# Reshaping a minibinder against a diguanylate cyclase

The starting design is a 70-residue minibinder that rests two helices against a diguanylate cyclase from Alteromonadales.

Starting binder: MKLSPEEYEKLFYFLPRVYKIFGPQLNEKYGIDSQEELLRAVEEDEELKELFYNFYLGVRELVGEFSERR

Target: MTDTLTQIPNRLFINNSFDLEFERCKRYQSNFSLILIDIDHFKQVNDNHGHNVGDDVLIDIALILKQNIRQLDLLGRWGGEEFLIICPETTLLQAEIVAEKIREIIEQFEFLEALKLTCSLGVTQSHSTDNKETIFQRADKALYTAKNSGRNQVILEEK

Predicted complex (target, then binder):
Amino acid sequence: MTDTLTQIPNRLFINNSFDLEFERCKRYQSNFSLILIDIDHFKQVNDNHGHNVGDDVLIDIALILKQNIRQLDLLGRWGGEEFLIICPETTLLQAEIVAEKIREIIEQFEFLEALKLTCSLGVTQSHSTDNKETIFQRADKALYTAKNSGRNQVILEEK
Amino acid sequence: MKLSPEEYEKLFYFLPRVYKIFGPQLNEKYGIDSQEELLRAVEEDEELKELFYNFYLGVRELVGEFSERR
């Protein structure tokens, strides 16, 4: 728990950790999973409630994410617009369980000013035929599908 | 660790949110049973103050990068 509280890596750190995890999985023929997360209608939160409330929402979501992933999982940003979770030694089905737990907790959470928020999540697992671009594109496709199919859902992309 | 008045205010605004979300772990790890106890512990224990301020900085860095795109 103490290490978890002190370790929220910046964008550069999460990219380097992803590179290392990808190379490790390729060398040892193991797998990791990615979860990409976007807050549904976040621009409307800022537009309707102001920047300060939007920032408080982001803080709450970051804390929720950190609380609901394992100590070995890594939380950071991807592309500067979404949260990214790297799940070492985790299958697609195991990552789906984590993503659905996160989705439910955020849906039920009481944000400032009684705001009700949801998130959309895209999940994928690494495969031996992936390069760095293909796995990220697959997770992003899953997230895009979640957002365009009604939001507030987890979408998996296997390959 | 010496915090400016502004830094202190930001940390102590952040801590209730930490307790709301991390309460069970705080109870188990540090014996902290309330939000008020967390605030007092952070004021009185320099090691905890440093821990939570660094946690706060990490969360702000993550959130700040995310919100720069709106």

On binder helix 1, F14, I21 and F22 gather around target L63, while R17 pairs with target D60. Helix 3 sets V59 and V63 against target I59, and L62 and F66 against target R77 and F83. All structures and outcomes here come from computation, with nothing measured.

## Round 1: F66E

What does trading a helix 3 ring for an acid do? Predicted binding is improved, making this the current lead. Binder F66 lay against target L58, R77 and E81 through F83, whereas glutamate only grazes target N52. Binder V63 now reaches target F83, and binder K29 pairs with target D3. Despite its contacts, the ring may have hindered seating.

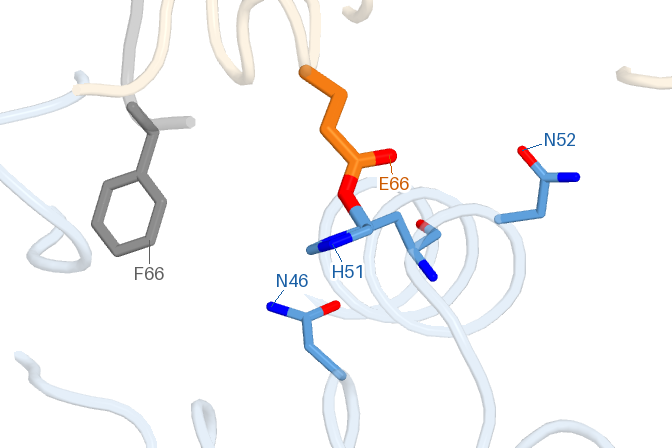
F66E near target H51 and N52, with the old binder overlaid on the new pose (old side chain gray, new orange, target blue). Here and below, any dashes link polar atoms that lie close in one sampled model; some don't hold up in repeat predictions, and the text doesn't count them.

## Round 2: F22M/Q25R

How do two flexible side chains fare on helix 1? The pair ranks higher and is kept. Binder M22 retains target L5, L63 and Q67, exchanging T4 for K66. Binder R25 lies along target L5 and hydrogen-bonds to the backbone of Q67 and I69. Adaptable packing and arginine's reach could both contribute.

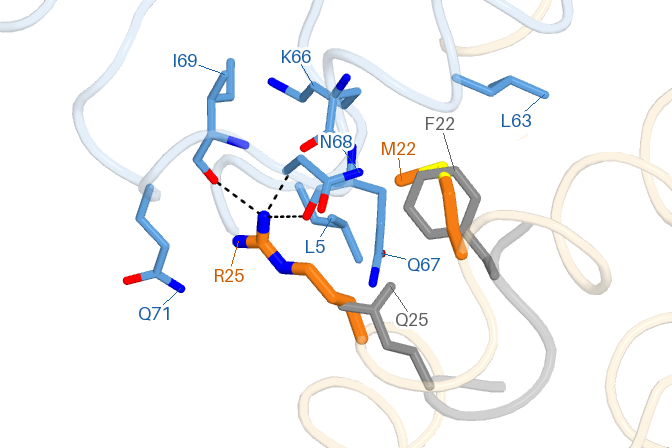
F22M/Q25R among target L5, L63, Q67 and I69.

## Round 3: R25H/F52W/G58P/R70Q

What follows from substitutions in both contact helices and the tail? Predicted binding is sharply reduced, with no reliable placement, so the lead stands. Proline probably disrupts helix 3, and histidine may fall short of the target backbone that binder R25 reached.

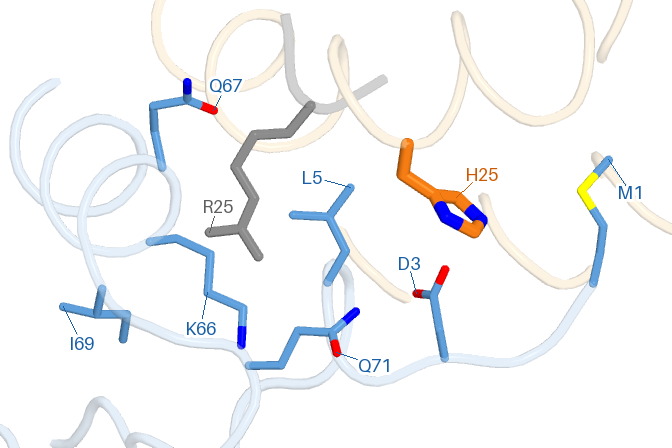
R25H overlaid on the earlier pose, near target L5, Q67 and I69.

## Round 4: I21V/L51K/R60K

Suppose helix 1 takes a valine and helix 3 two lysines? The variant ranks lower and is dropped. Binder V21 loses isoleucine's contact with target D60, and binder M22 leaves target L63. Binder K51 trades packing against target T6 for a salt bridge to D3, while binder K60 has no lasting partner. The ion pair apparently cannot repay the lost packing.

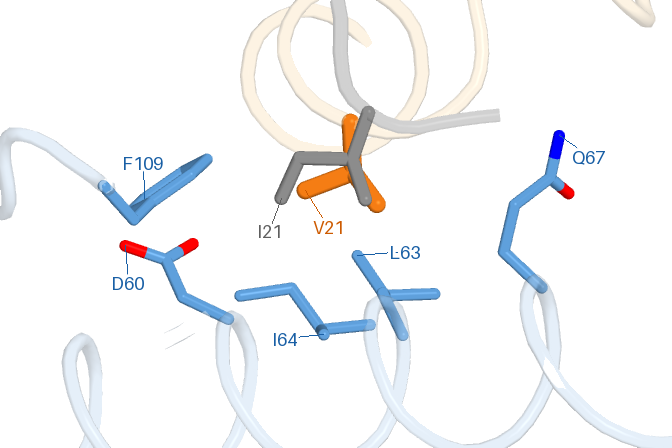
I21V beside target D60, L63, I64 and F109.

## Round 5: P24I/Y30A/L62V/E65K

How does the binder respond to two substitutions per contact helix? By the model, it is far less likely to bind, and the set is discarded. No dependable pose emerges, but the old contacts suggest causes. Alanine cannot make binder Y30's hydrogen bond to target D3, valine shortens binder L62's reach toward target L75 and F83, and lysine reverses the charge that paired with target R11.

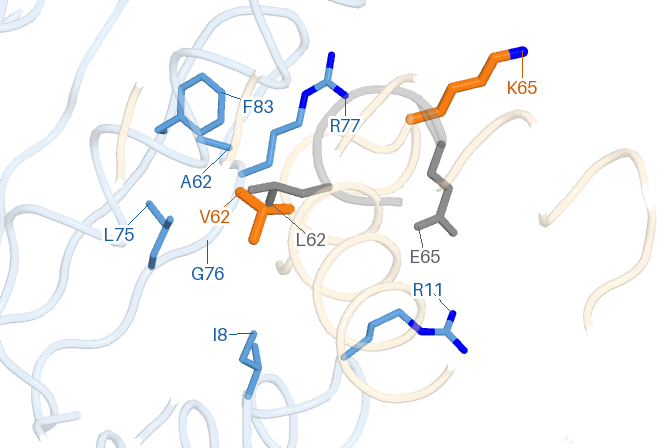
L62V/E65K with target R11, L75, R77 and F83.

## Round 6: V18L/G58Q/V63W

What happens when three small helical residues grow? They are expected to reduce affinity greatly, leaving the pose uncertain and the lead in place. Binder V18 already touched target L63, and binder V63 met target L58, I59 and F83. These sites may lack room for more bulk.

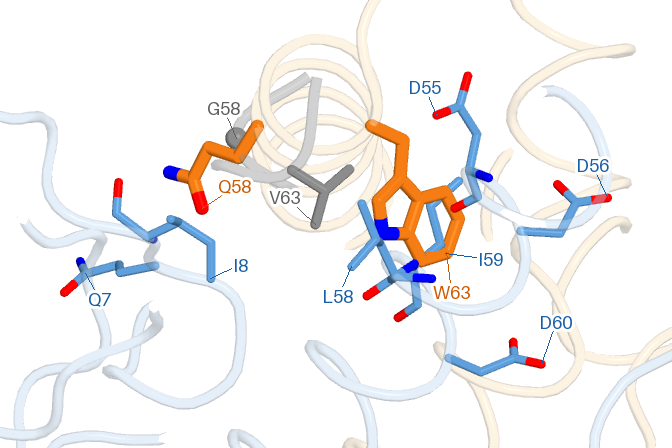
V63W/G58Q overlaid on the earlier pose, near target I8, L58 and I59.

## Round 7: P16E/K29E/L48Y/E66L

What about two acids on helix 1, with tyrosine and leucine on helix 3? This set is predicted to improve binding and becomes the current lead. Binder L66 nestles against target R77, E81, E82 and F83, where glutamate had no stable contact, and binder E65 gains a salt bridge to target R77. Leucine plausibly fills this patch well enough to offset placing binder E29 near acidic target D3. Binder positions 16 and 48 stay off the interface.

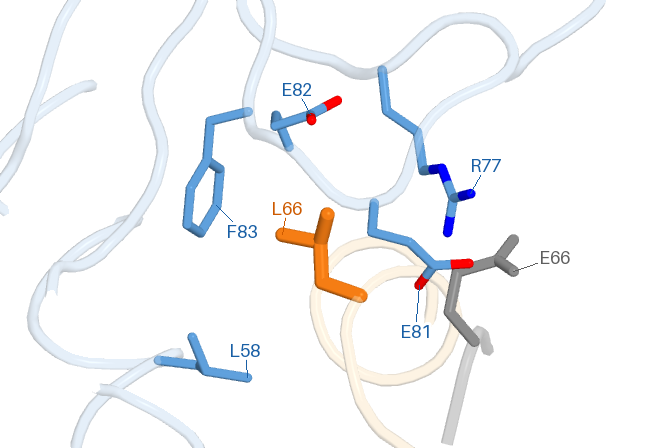
E66L near target R77, E81 and F83, with the old binder overlaid on the new pose.

## Round 8: Y13R/G23P/D33E

Which way do these helix 1 and loop substitutions move the design? It ranks lower, and none is retained. Binder Y13 hydrogen-bonded to target D56, which arginine merely brushes despite its opposite charge. Binder E65 also loses its bridge to target R11. Binder positions 23 and 33 make no lasting contact, though proline could strain the helix.

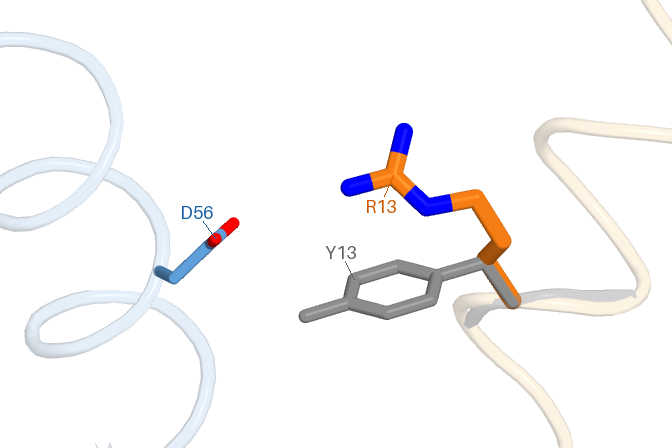
Y13R beside target D56.

## Round 9: M22Q/R25Q

How do two glutamines on helix 1 compare? Predicted binding is reduced, so the lead holds. Binder Q22 hydrogen-bonds to target L63's backbone but gives up packing against L63 and K66. Binder Q25 loses arginine's bond to target K66's backbone. This patch seems to prefer a nonpolar residue beside a long hydrogen-bond donor.

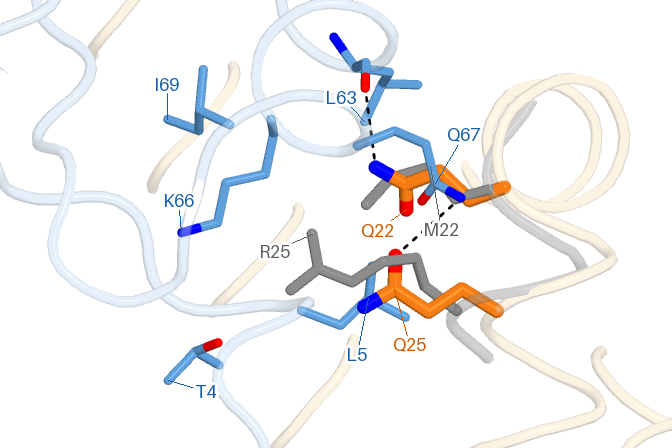
M22Q/R25Q facing target L5, L63, K66 and Q67.

## Round 10: M22G/Y30V/E65Q

What if two helix 1 residues shrink and a helix 3 acid turns neutral? The design ranks far lower, finds no convincing pose and is set aside. Glycine removes binder M22's packing, valine lacks the hydroxyl that reached target D3, and glutamine cannot form salt bridges with target R11 and R77. Any of these losses could matter.

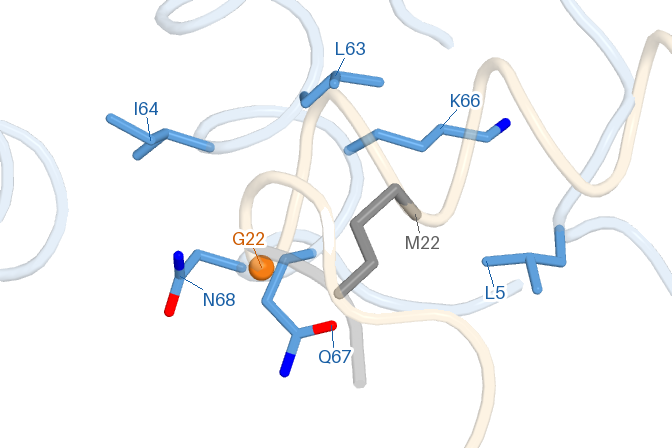
M22G overlaid on the earlier pose, near target L5, L63 and Q67.

## Round 11: M22Y/R25Q/Y48F/L66F

Where do three aromatic replacements and a glutamine leave the binder? They are predicted to impair binding and are not kept. Binder F66 touches only target R77, whereas leucine also covered E81 through F83, again suggesting an awkward ring. Binder Y22 gains backbone bonds to target L63 and Q67, but binder Q25 loses its packing, and binder F52 and F55 leave target T6.

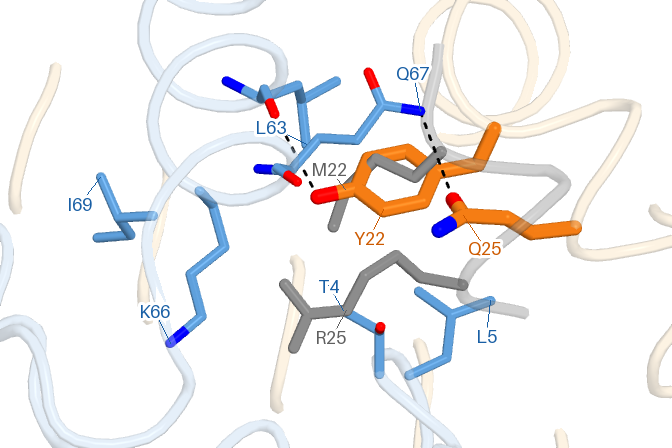
M22Y/R25Q among target L5, L63 and Q67.

## Round 12: F52H/L66F/R69A/R70Q

What comes of altering helix 3 and the tail? Predicted binding is greatly reduced, without a trustworthy pose, and the lead stays. Histidine puts a more polar ring where binder F52 met target T6, and glutamine forfeits binder R70's salt bridge to target E81. Phenylalanine at binder position 66 may add to the cost.

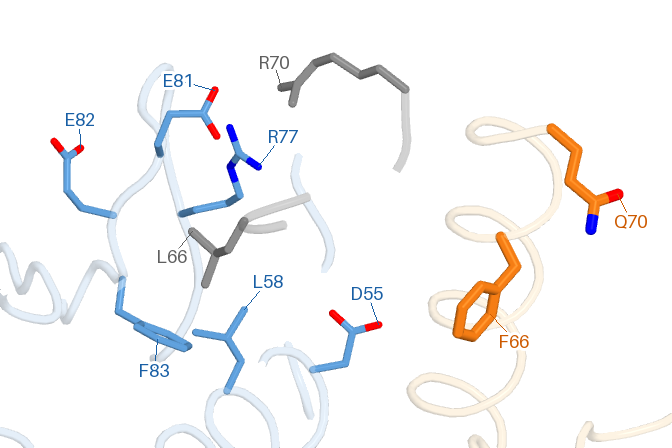
L66F/R70Q overlaid on the earlier pose, near target R77, E81 and F83.

## Round 13: E29Q/L51M/R69A

What does removing two charges and adding a helix 3 methionine do? The combination is expected to enhance affinity and becomes the current lead. Binder Q29 still touches target L5, probably with less repulsion from D3. Binder M51 preserves contact with target T6, and binder A69 settles against target E81. Binder E65 loses its bridge to target R11, which therefore appears dispensable.

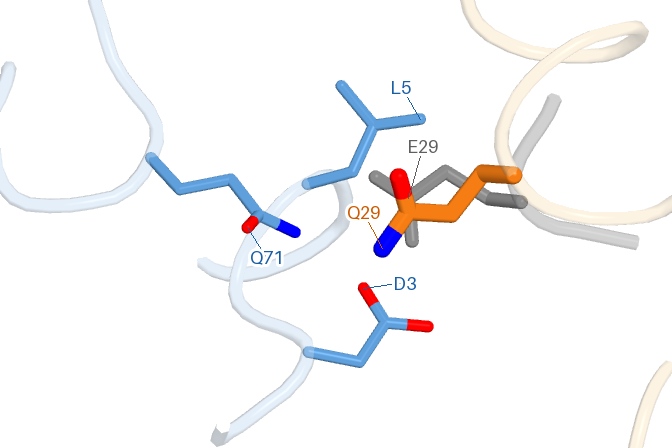
E29Q beside target D3 and L5.

## Round 14: M22E/Q29A/L62Q

How do two polar replacements and an alanine fare? By the model, binding is much less likely and the pose is unresolved, so none carries forward. Binder M22 covered target L5 and L63, while binder L62 covered target I8, L75 and F83. Burying polar groups against such oily surfaces is probably costly.

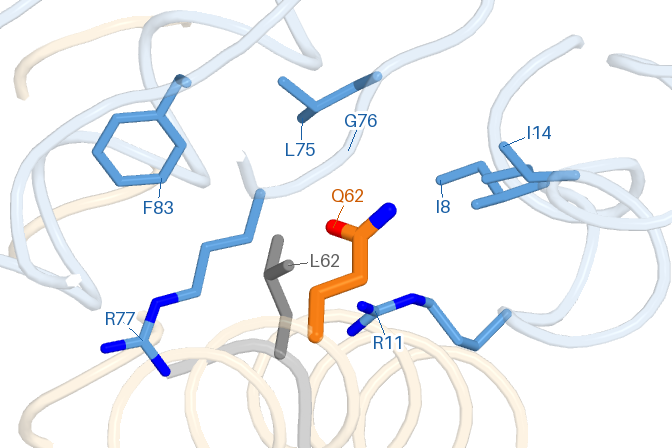
L62Q among target I8, L75, R77 and F83.

## Round 15: R25Q/Q29E/S67A

What if helix 1 turns more negative and helix 3 sheds a hydroxyl? The variant ranks lower, leaving the lead as it is. Binder Q25 and E29 hydrogen-bond to target T4, but the bonds from binder R25 to target I69 and binder S67 to target D55 vanish. An acid again sits near target D3, and helix 3 shifts from target T6 to L5. Together these changes seem to outweigh the new bonds.

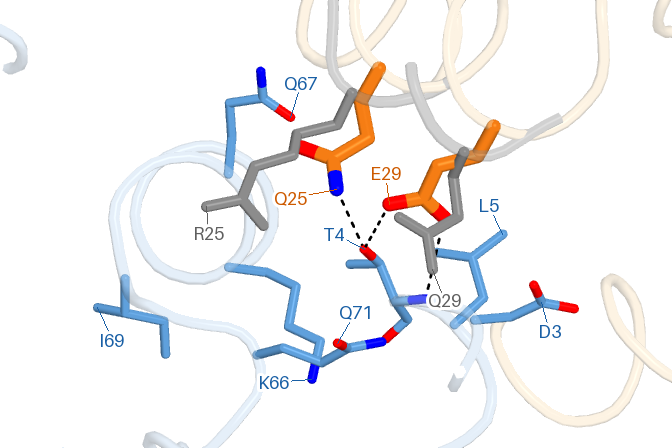
R25Q/Q29E near target D3, T4, L5 and I69.

## Round 16: F14P/R25I/L62F/V63Y

How do proline and isoleucine on helix 1 combine with two rings on helix 3? They are predicted to impair binding severely, give no credible placement and are dropped. Proline removes binder F14's packing against target I59 and L63, and isoleucine cannot replace binder R25's hydrogen bond. The rings may also overcrowd the surface around target I59 and R77.

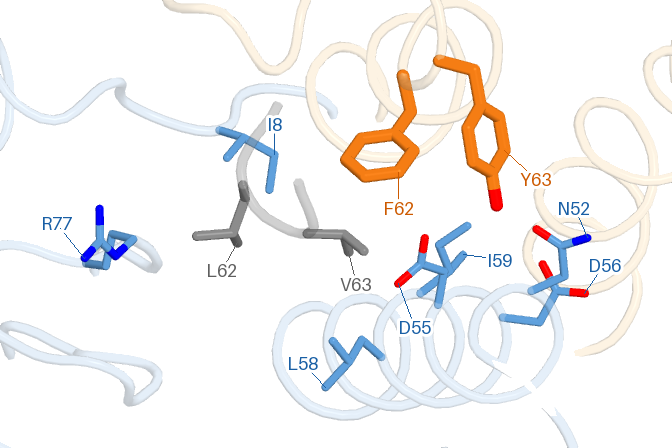
L62F/V63Y overlaid on the earlier pose, near target I8, I59 and R77.

## The resulting design: F22M/Q25R/P16E/L48Y/F66L/K29Q/L51M/R69A

The round 13 design is the best overall, with predicted binding greatly improved over the start.

Final binder: MKLSPEEYEKLFYFLERVYKIMGPRLNEQYGIDSQEELLRAVEEDEEYKEMFYNFYLGVRELVGELSEAR

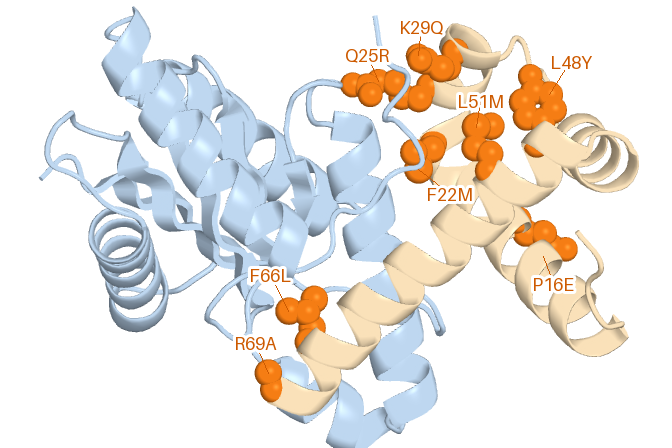
The final complex, with the target pale blue, the binder pale orange and side chains that differ from the start as orange spheres.

## What this target wants

The predictions favor two largely nonpolar helical faces, although grouped substitutions leave most individual preferences as inferences. On helix 1, binder F14, V18, I21 and M22 surround target L63. On helix 3, binder M51, F52 and F55 cover target T6, valines at 59 and 63 meet target I59, and leucines at 62 and 66 cover target R77 and F83.

Around this core, the predictions favor binder R25 reaching the target backbone, a neutral Q29 and hydrogen-bonding Y30 near target D3, and salt bridges from binder R17 and E65 to target D60 and R77 respectively. They disfavor designs with new helical prolines, polar residues at binder 22 or 62, shorter side chains at 21 or 25, and aromatic rings at 62, 63 or 66.